# Side-chain changes in a minibinder for exodeoxyribonuclease 7 small subunit

The target is exodeoxyribonuclease 7 small subunit.

Target sequence: MTDEPTFEESLRALEERVNALSRGDLPLDRVLVVFEEGLSLYRRCHTILADSEQRVTKLVAAAEGLTEEPFPVE

Starting binder: SDRPREREREREDEREREREIERFEEARREFQRARRAIAKIILVFLSFMKPYIRGYIRRIAKDGGNEDELRELREFLAYLERYMEKLRSFLD

Modelled complex:
Amino acid sequence: MTDEPTFEESLRALEERVNALSRGDLPLDRVLVVFEEGLSLYRRCHTILADSEQRVTKLVAAAEGLTEEPFPVE
Amino acid sequence: SDRPREREREREDEREREREIERFEEARREFQRARRAIAKIILVFLSFMKPYIRGYIRRIAKDGGNEDELRELREFLAYLERYMEKLRSFLD
């Protein structure tokens, strides 16, 4: 099933929540719902990017053949 | 033996590897741009959330609200402000 939104869909949905908040006309109970939805969308966007970046980093290292030693980042 | 043919194949493999690396490096740059775009959007989202939360705190305080609830909401607001500062630093 395609019930999980893509990165672009999630980002667009997050922008919609920003726009809704910017109007300043929401009742408080609605604001709390929008806040929770925005955090969920943010986490999804962040997770998709983190996973994709990690995969690309591994592919770049493999394509270079002689992988430079990664340094631990504190 | 086919040494010239073998060397030509080696050159083709190297060129293909170089093209592959370039595509992956472009993808990494796109990820960094997307990461910055997300940080900008969430920063704006949180900036609009702060006045709503402050307004809620004021209404509870006026109505004689629970002291523990007020403290927790004020601590949450302080956390949001620190997180927003991290996002600003990342964008600089």

All structures and outcomes here are computed predictions, not measurements.

## Step 1: p.Ile41Ala

Ile41, in the binder's first helix, rests against target Leu11, Leu14 and Glu15. Shortening it to alanine is computed to be strongly unfavorable. The variant cannot be placed reliably on the target, so its contacts are unknown. A methyl group probably leaves too much empty space beside the leucines.

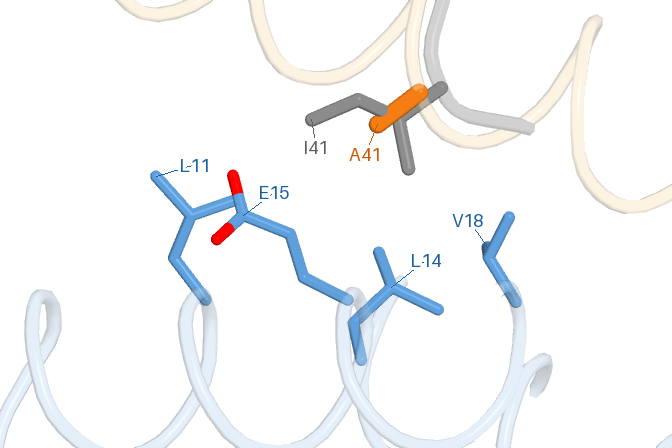
Binder p.Ile41Ala near target Leu11, Leu14, Glu15 and Val18, with the old side chain gray, the new one orange and target residues blue. These views use one predicted model apiece and draw its polar contacts as dashes; some don't hold up in repeat predictions, and the text doesn't count them.

## Step 2: p.Phe45Trp and p.Phe48Leu

Binder Phe45 sits among target Val18, Leu21, Val34, Phe35 and Gly38. One helical turn along, binder Phe48 covers target Val18, Leu21 and Ser22. The pair of changes comes out far behind in the prediction, with no dependable binding arrangement. Tryptophan may crowd the pocket, or leucine may cover too little surface, but their effects cannot be separated.

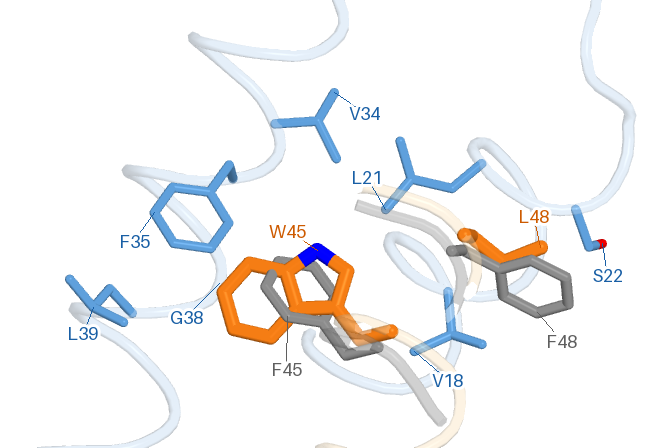
Binder p.Phe45Trp and p.Phe48Leu with target Val18, Leu21, Ser22, Val34 and Phe35.

## Step 3: p.Ala27Asp

Ala27 of the binder's first helix touches target Val56. The predicted effect of aspartate is negative, and the binder's placement becomes uncertain. Pressing a carboxylate against valine would likely cost it water without offering a polar partner in return.

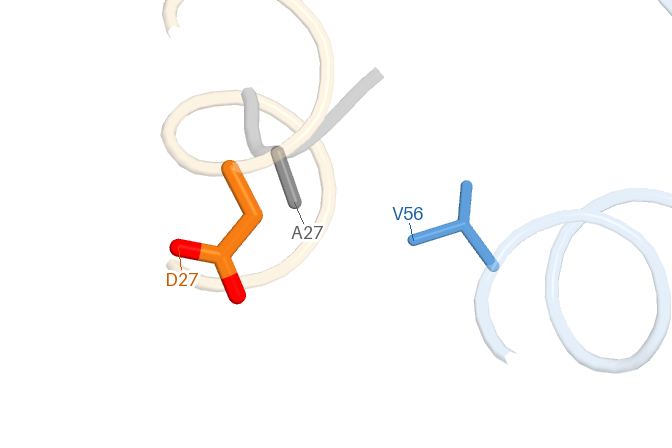
Binder p.Ala27Asp beside target Val56.

## Step 4: p.Tyr52Met

Binder Tyr52 hydrogen-bonds to the backbone of target Leu21 and contacts target Val31 and the loop residue Gly24. Methionine is predicted to be harmful, leaving no trustworthy complex to inspect. It has neither the flat ring nor the hydroxyl, and both may help seat the binder where the target's helix gives way to a loop.

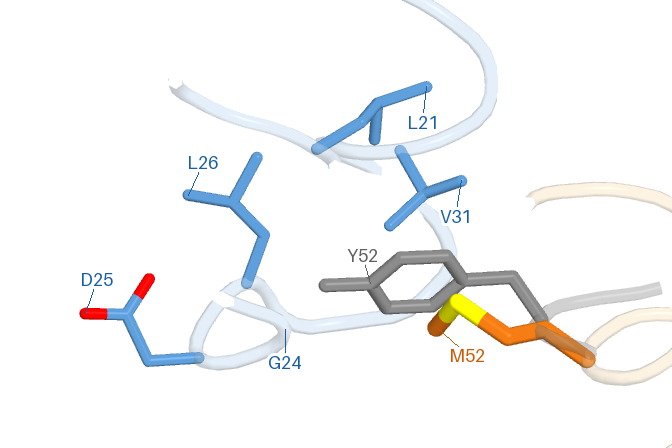
Binder p.Tyr52Met with target Leu21, Gly24, Asp25, Leu26 and Val31.

## Step 5: p.Phe45Val, p.Phe48Gly and p.Arg59Glu

Both binder phenylalanines around target Val18 and Leu21 shrink, while binder Arg59, which only grazes target Leu28, reverses its charge. The predicted effect is strongly negative, and no reliable docking emerges. Losing so much hydrophobic bulk is a plausible cause, as is glycine's tendency to loosen a helix, though none of the changes is tested alone.

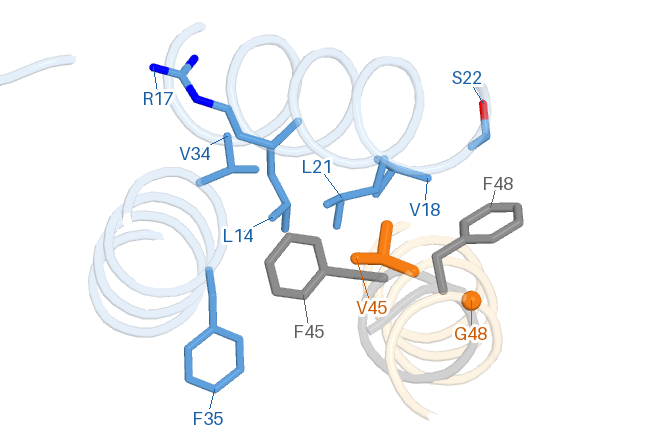
Binder p.Phe45Val and p.Phe48Gly, overlaid on the earlier design's pose, near target Val18, Leu21, Ser22 and Phe35.

## Step 6: p.Ile42Pro

Binder Ile42 leans on target Tyr42. With proline there, the design falls far behind in the prediction and has no well-defined position on the target. Proline lacks the backbone NH needed for helical hydrogen bonding, so it probably distorts the first helix in the middle of its binding face.

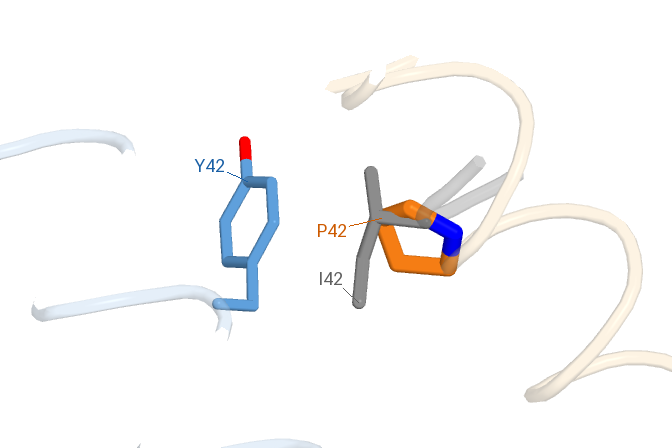
Binder p.Ile42Pro next to target Tyr42.

## Step 7: p.Phe31Tyr

Phe31, on the binder's first helix, lies against target Ser52, Glu53 and Val56. Adding a hydroxyl to the ring is computed to be unfavorable. The resulting complex is too uncertain to yield contacts, but the site may lack room for a longer, more polar aromatic group.

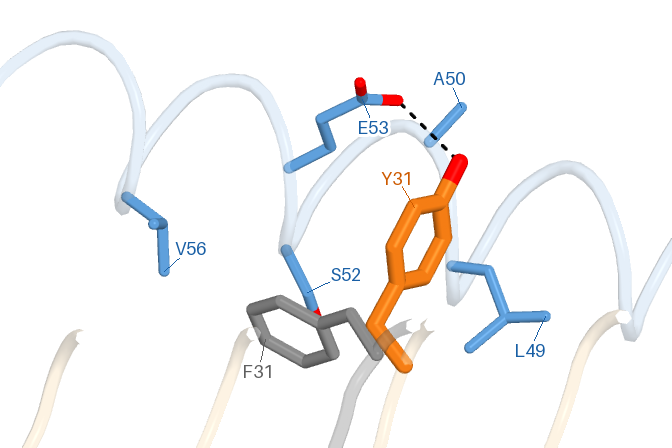
Binder p.Phe31Tyr with target Leu49, Ser52, Glu53 and Val56.

## Step 8: p.Phe31Leu

The same binder phenylalanine, still facing target Ser52, Glu53 and Val56, now becomes leucine. This design comes out ahead in the prediction and replaces the starting binder as the running best.

Leu31 keeps target Ser52 and Glu53 but no longer reaches Val56. Elsewhere, binder Arg17 gains target Leu66, and binder Tyr52 gains a hydrogen bond to the backbone of target Asp25. Some contacts go, including the hydrogen bond from binder Tyr83 to target Tyr42. Taken with the tyrosine result, this suggests that a smaller nonpolar side chain lets the helices settle together more comfortably.

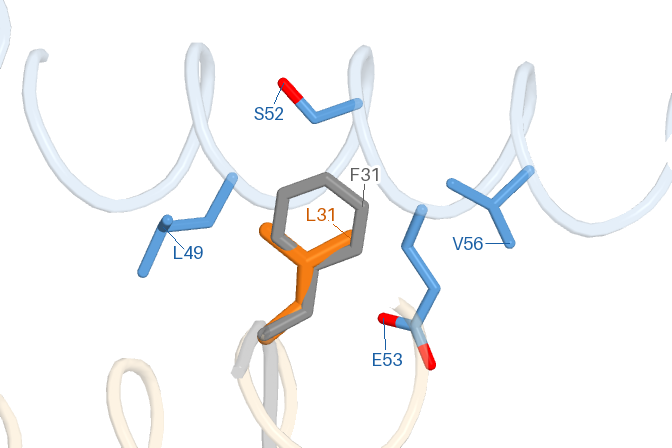
Binder p.Phe31Leu with target Leu49, Ser52, Glu53 and Val56.

## Step 9: p.Phe24Leu

In the running best, binder Phe24 contacts target Leu59 and Val60. Leucine is predicted to be helpful and is carried forward.

Leu24 keeps those partners and adds target Val56. Farther away, binder Tyr56 gains hydrogen bonds to the backbone of target Leu26 and Leu28, and binder Tyr83 meets target Leu39. A branched aliphatic group may fit this aliphatic patch more easily than a rigid ring.

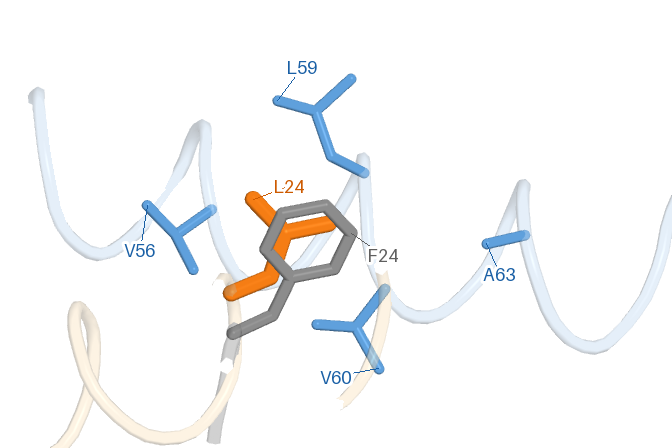
Binder p.Phe24Leu facing target Val56, Leu59, Val60 and Ala63.

## Step 10: p.Glu25Tyr, p.Met49Ala and p.Phe76Tyr

Binder Glu25 sits near the similarly charged target Glu64. Binder Met49 touches target Leu21, Val31 and Phe35, and Phe76, on the binder's second helix, touches target Leu32 and Phe35. Together the changes are computed to be unfavorable, so the running best stands.

Tyr25 removes the charge repulsion, hydrogen-bonds to target Glu64 and contacts target Val60. However, Ala49 and Tyr76 each keep only target Phe35. The lost hydrophobic contact may outweigh the gain, although no single change can be blamed.

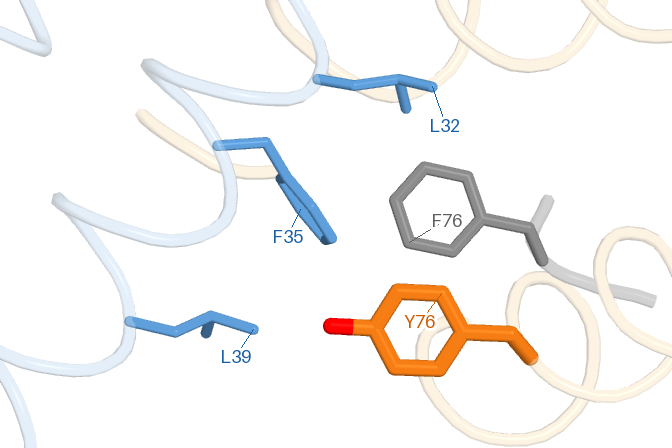
Binder p.Phe76Tyr near target Leu32, Phe35 and Leu39.

## Step 11: p.Ala34Lys, p.Ile38Ala and p.Ala39Ile

All three positions are on the binder's first helix. Ala34 touches target Leu49, Ile38 lies among target Phe7, Tyr42, Cys45 and Leu49, and Ala39 just brushes target Tyr42. The predicted effect is positive, and all three changes join the running best.

Lys34 runs along target Phe7 and Leu49 and forms a salt bridge with target Glu8. Ala38 retains only target Phe7 and Tyr42, while Ile39 stays marginal. Lysine suits this spot chemically, with a hydrocarbon stem for the nonpolar residues and a charged tip for the glutamate. The smaller residue at 38 may make room for it, but the credit belongs to the combination.

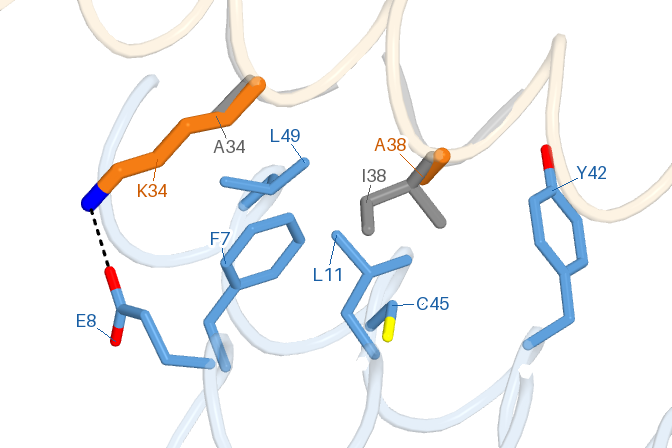
Binder p.Ile38Ala and p.Ala34Lys with target Phe7, Glu8, Tyr42, Cys45 and Leu49.

## Step 12: p.Phe90Tyr

Phe90, near the end of the binder's second helix, has no consistent contact with the target. Tyrosine is predicted to be harmless but brings no gain, and it is not kept. It makes no lasting contact either, which probably explains the indifference.

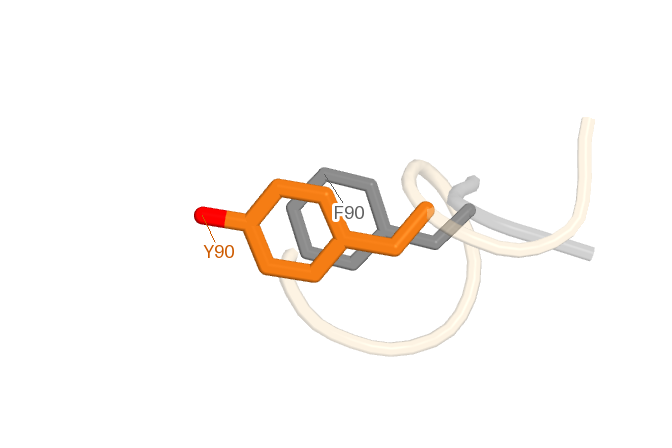
Binder p.Phe90Tyr, with no target residue near enough to draw.

## Step 13: p.Phe48Met

Binder Phe48 covers target Val18, Leu21 and Ser22, and this time it changes alone. The design comes out about level in the prediction, so phenylalanine stays. Met48 reaches the same residues, suggesting that a long hydrophobic side chain can do the job without being aromatic.

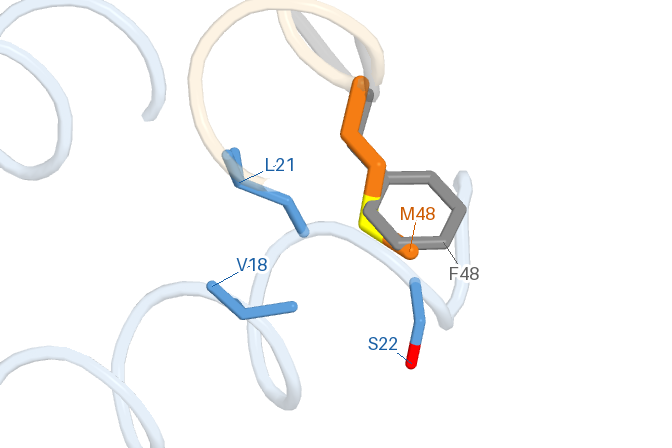
Binder p.Phe48Met over target Val18, Leu21 and Ser22.

## Step 14: p.Arg17Gln

Arg17, early in the binder's first helix, contacts target Ala63, Leu66 and Thr67 and hydrogen-bonds to Thr67. Glutamine is computed to be neutral and is not adopted. It preserves the Leu66 and Thr67 interactions and hydrogen-bonds to the backbone of target Ala63. Reach and hydrogen bonding seem to matter more here than positive charge.

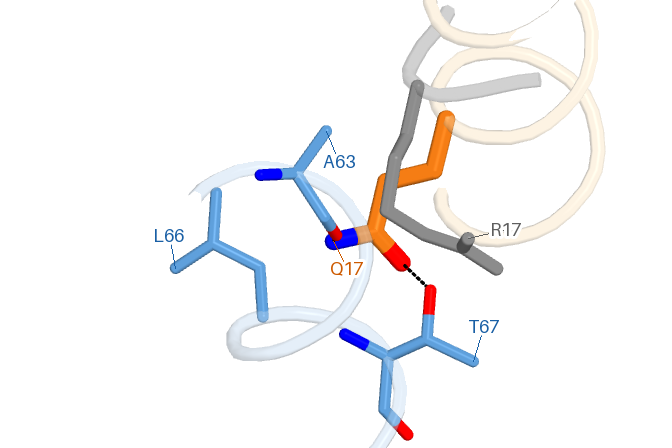
Binder p.Arg17Gln with target Ala63, Leu66 and Thr67.

## Step 15: p.Leu24Ile

Binder Leu24 now rests on target Leu59 and Val60. The predicted effect of isoleucine is negligible, and the running best is unchanged. Ile24 touches the same residues, so the patch appears to accept either branching pattern in an aliphatic side chain of this size.

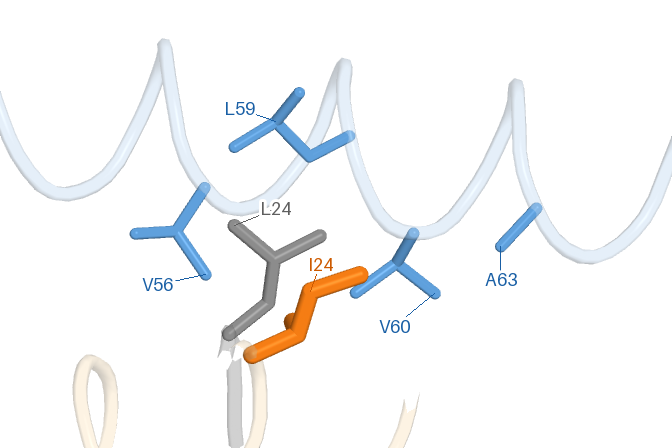
Binder p.Leu24Ile facing target Val56, Leu59, Val60 and Ala63.

## Step 16: p.Ile21Ala and p.Lys34Trp

Binder Ile21 touches target Ala63, while binder Lys34 lies along target Phe7 and Leu49 and pairs with target Glu8. The variant comes out behind in the prediction and is dropped.

Ala21 has no stable target contact. Trp34 keeps Phe7 and Leu49 and adds target Leu11, but gives up the salt bridge, and binder Ala38 loses target Phe7. Either the missing charge pair or the shortened residue at 21 could be responsible.

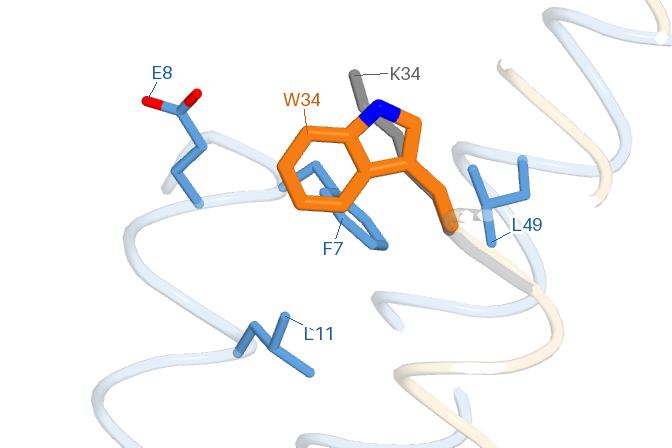
Binder p.Lys34Trp with target Phe7, Glu8, Leu11 and Leu49.

## Step 17: p.Arg35Trp

Binder Arg35 forms a salt bridge with target Glu53. Tryptophan leaves the prediction essentially unchanged, and arginine is retained. Trp35 spreads over target His46, Leu49 and Ala50 and hydrogen-bonds to Glu53, while binder Arg17 loses target Leu66 and binder Leu80 loses target Phe35. The added surface may simply balance what is lost.

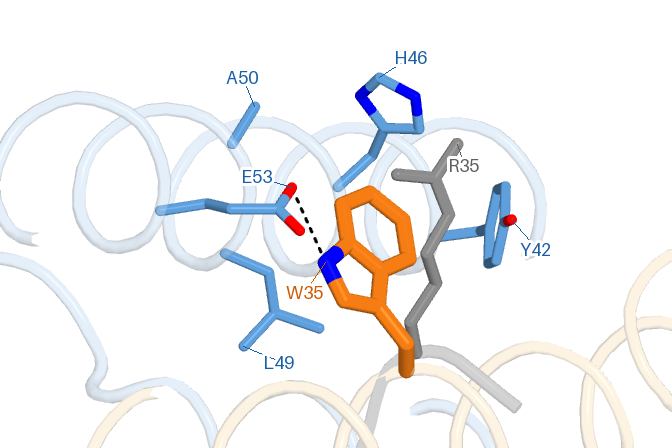
Binder p.Arg35Trp with target His46, Leu49, Ala50 and Glu53.

## Step 18: p.Glu16Pro and p.Ile42Met

Binder Glu16, early in the first helix, makes no regular contact with the target, and binder Ile42 touches only target Tyr42. The pair is computed to be favorable and becomes the running best.

Pro16 also stays clear of the target. Met42 keeps target Tyr42 and extends to Leu14 and Leu39, and binder Tyr83 regains target Leu39. The flexible methionine plausibly fills space between the target's helices while preserving the helical backbone that proline at 42 would disrupt. Pro16 could contribute by altering the binder's shape, so methionine cannot take sole credit.

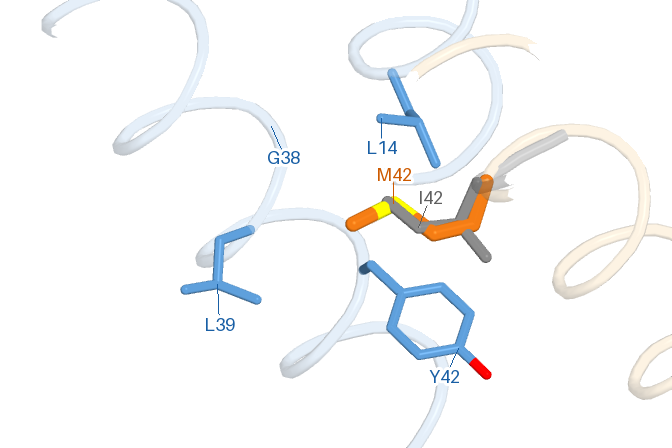
Binder p.Ile42Met among target Leu14, Gly38, Leu39 and Tyr42.

## Step 19: p.Tyr56Phe

Binder Tyr56 lies against target Pro27 and Leu28 and hydrogen-bonds to the backbone of target Leu26 and Leu28. Removing its hydroxyl is predicted to be harmless, with no advantage, so tyrosine remains. Phe56 loses the hydrogen bonds, keeps Pro27 and Leu28, and adds target Val31. The bonds are apparently dispensable, or the extra nonpolar contact compensates.

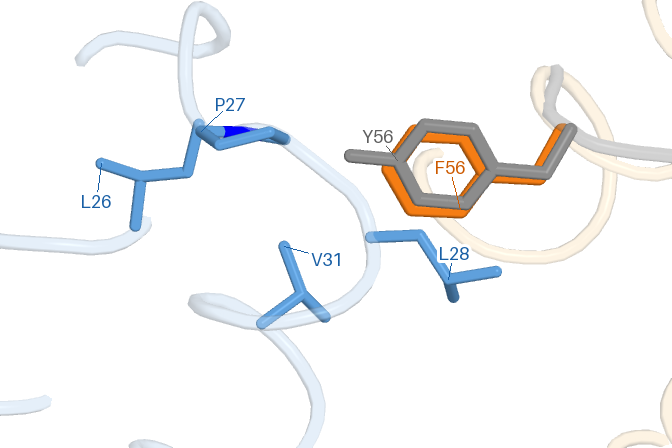
Binder p.Tyr56Phe beside target Leu26, Pro27, Leu28 and Val31.

## The final design

The overall best is the design from step 18, carrying p.Glu16Pro, p.Phe24Leu, p.Phe31Leu, p.Ala34Lys, p.Ile38Ala, p.Ala39Ile and p.Ile42Met. It comes out far ahead of the starting binder in the prediction, and its interface is modelled with confidence.

Final binder: SDRPREREREREDERPREREIERLEEARRELQRKRRAAIKIMLVFLSFMKPYIRGYIRRIAKDGGNEDELRELREFLAYLERYMEKLRSFLD

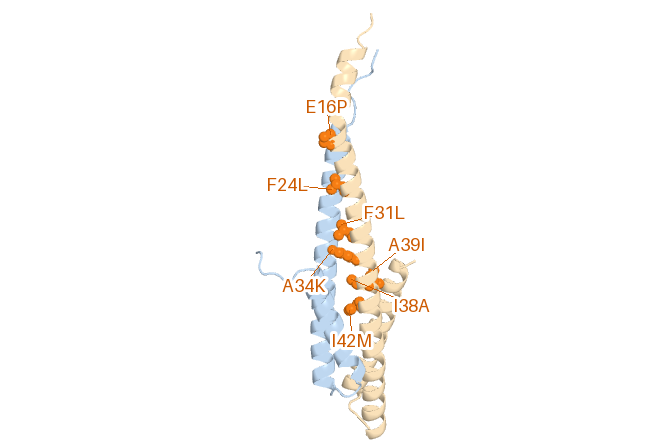
The whole final complex, with the target pale blue, the binder pale orange and side chains that differ from the start as orange spheres.

## What this target wants from a binder

The predictions favor a long helix with a mostly hydrophobic face. At its core, binder Ile41, Met42, Phe45, Phe48 and Met49 cover target Leu11, Leu14, Val18, Leu21, Phe35 and Tyr42. Binder Phe76, Leu80 and Tyr83 support them from the second helix, against target Phe35 and Leu39. Position 41 appears to need bulk, and 48 accepts phenylalanine or methionine. Positions 45 and 49 change only in unfavorable combinations, so keeping them is the cautious choice.

Along target Ser52 to Val60, moderate aliphatic side chains are favored over rings: leucine at binder 31, and leucine or isoleucine at 24. Near target Phe7 and Glu8, the favored combination includes binder Lys34 and a small Ala38. By the target's loop, binder 52 prefers tyrosine to methionine, while 56 takes tyrosine or phenylalanine. Binder 17 accepts arginine or glutamine, and 35 arginine or tryptophan, each able to make a polar interaction.

The predictions argue against trimming the hydrophobic core, placing aspartate at binder 27 against target Val56, using tyrosine at 31, and putting proline in the middle of the binding helix.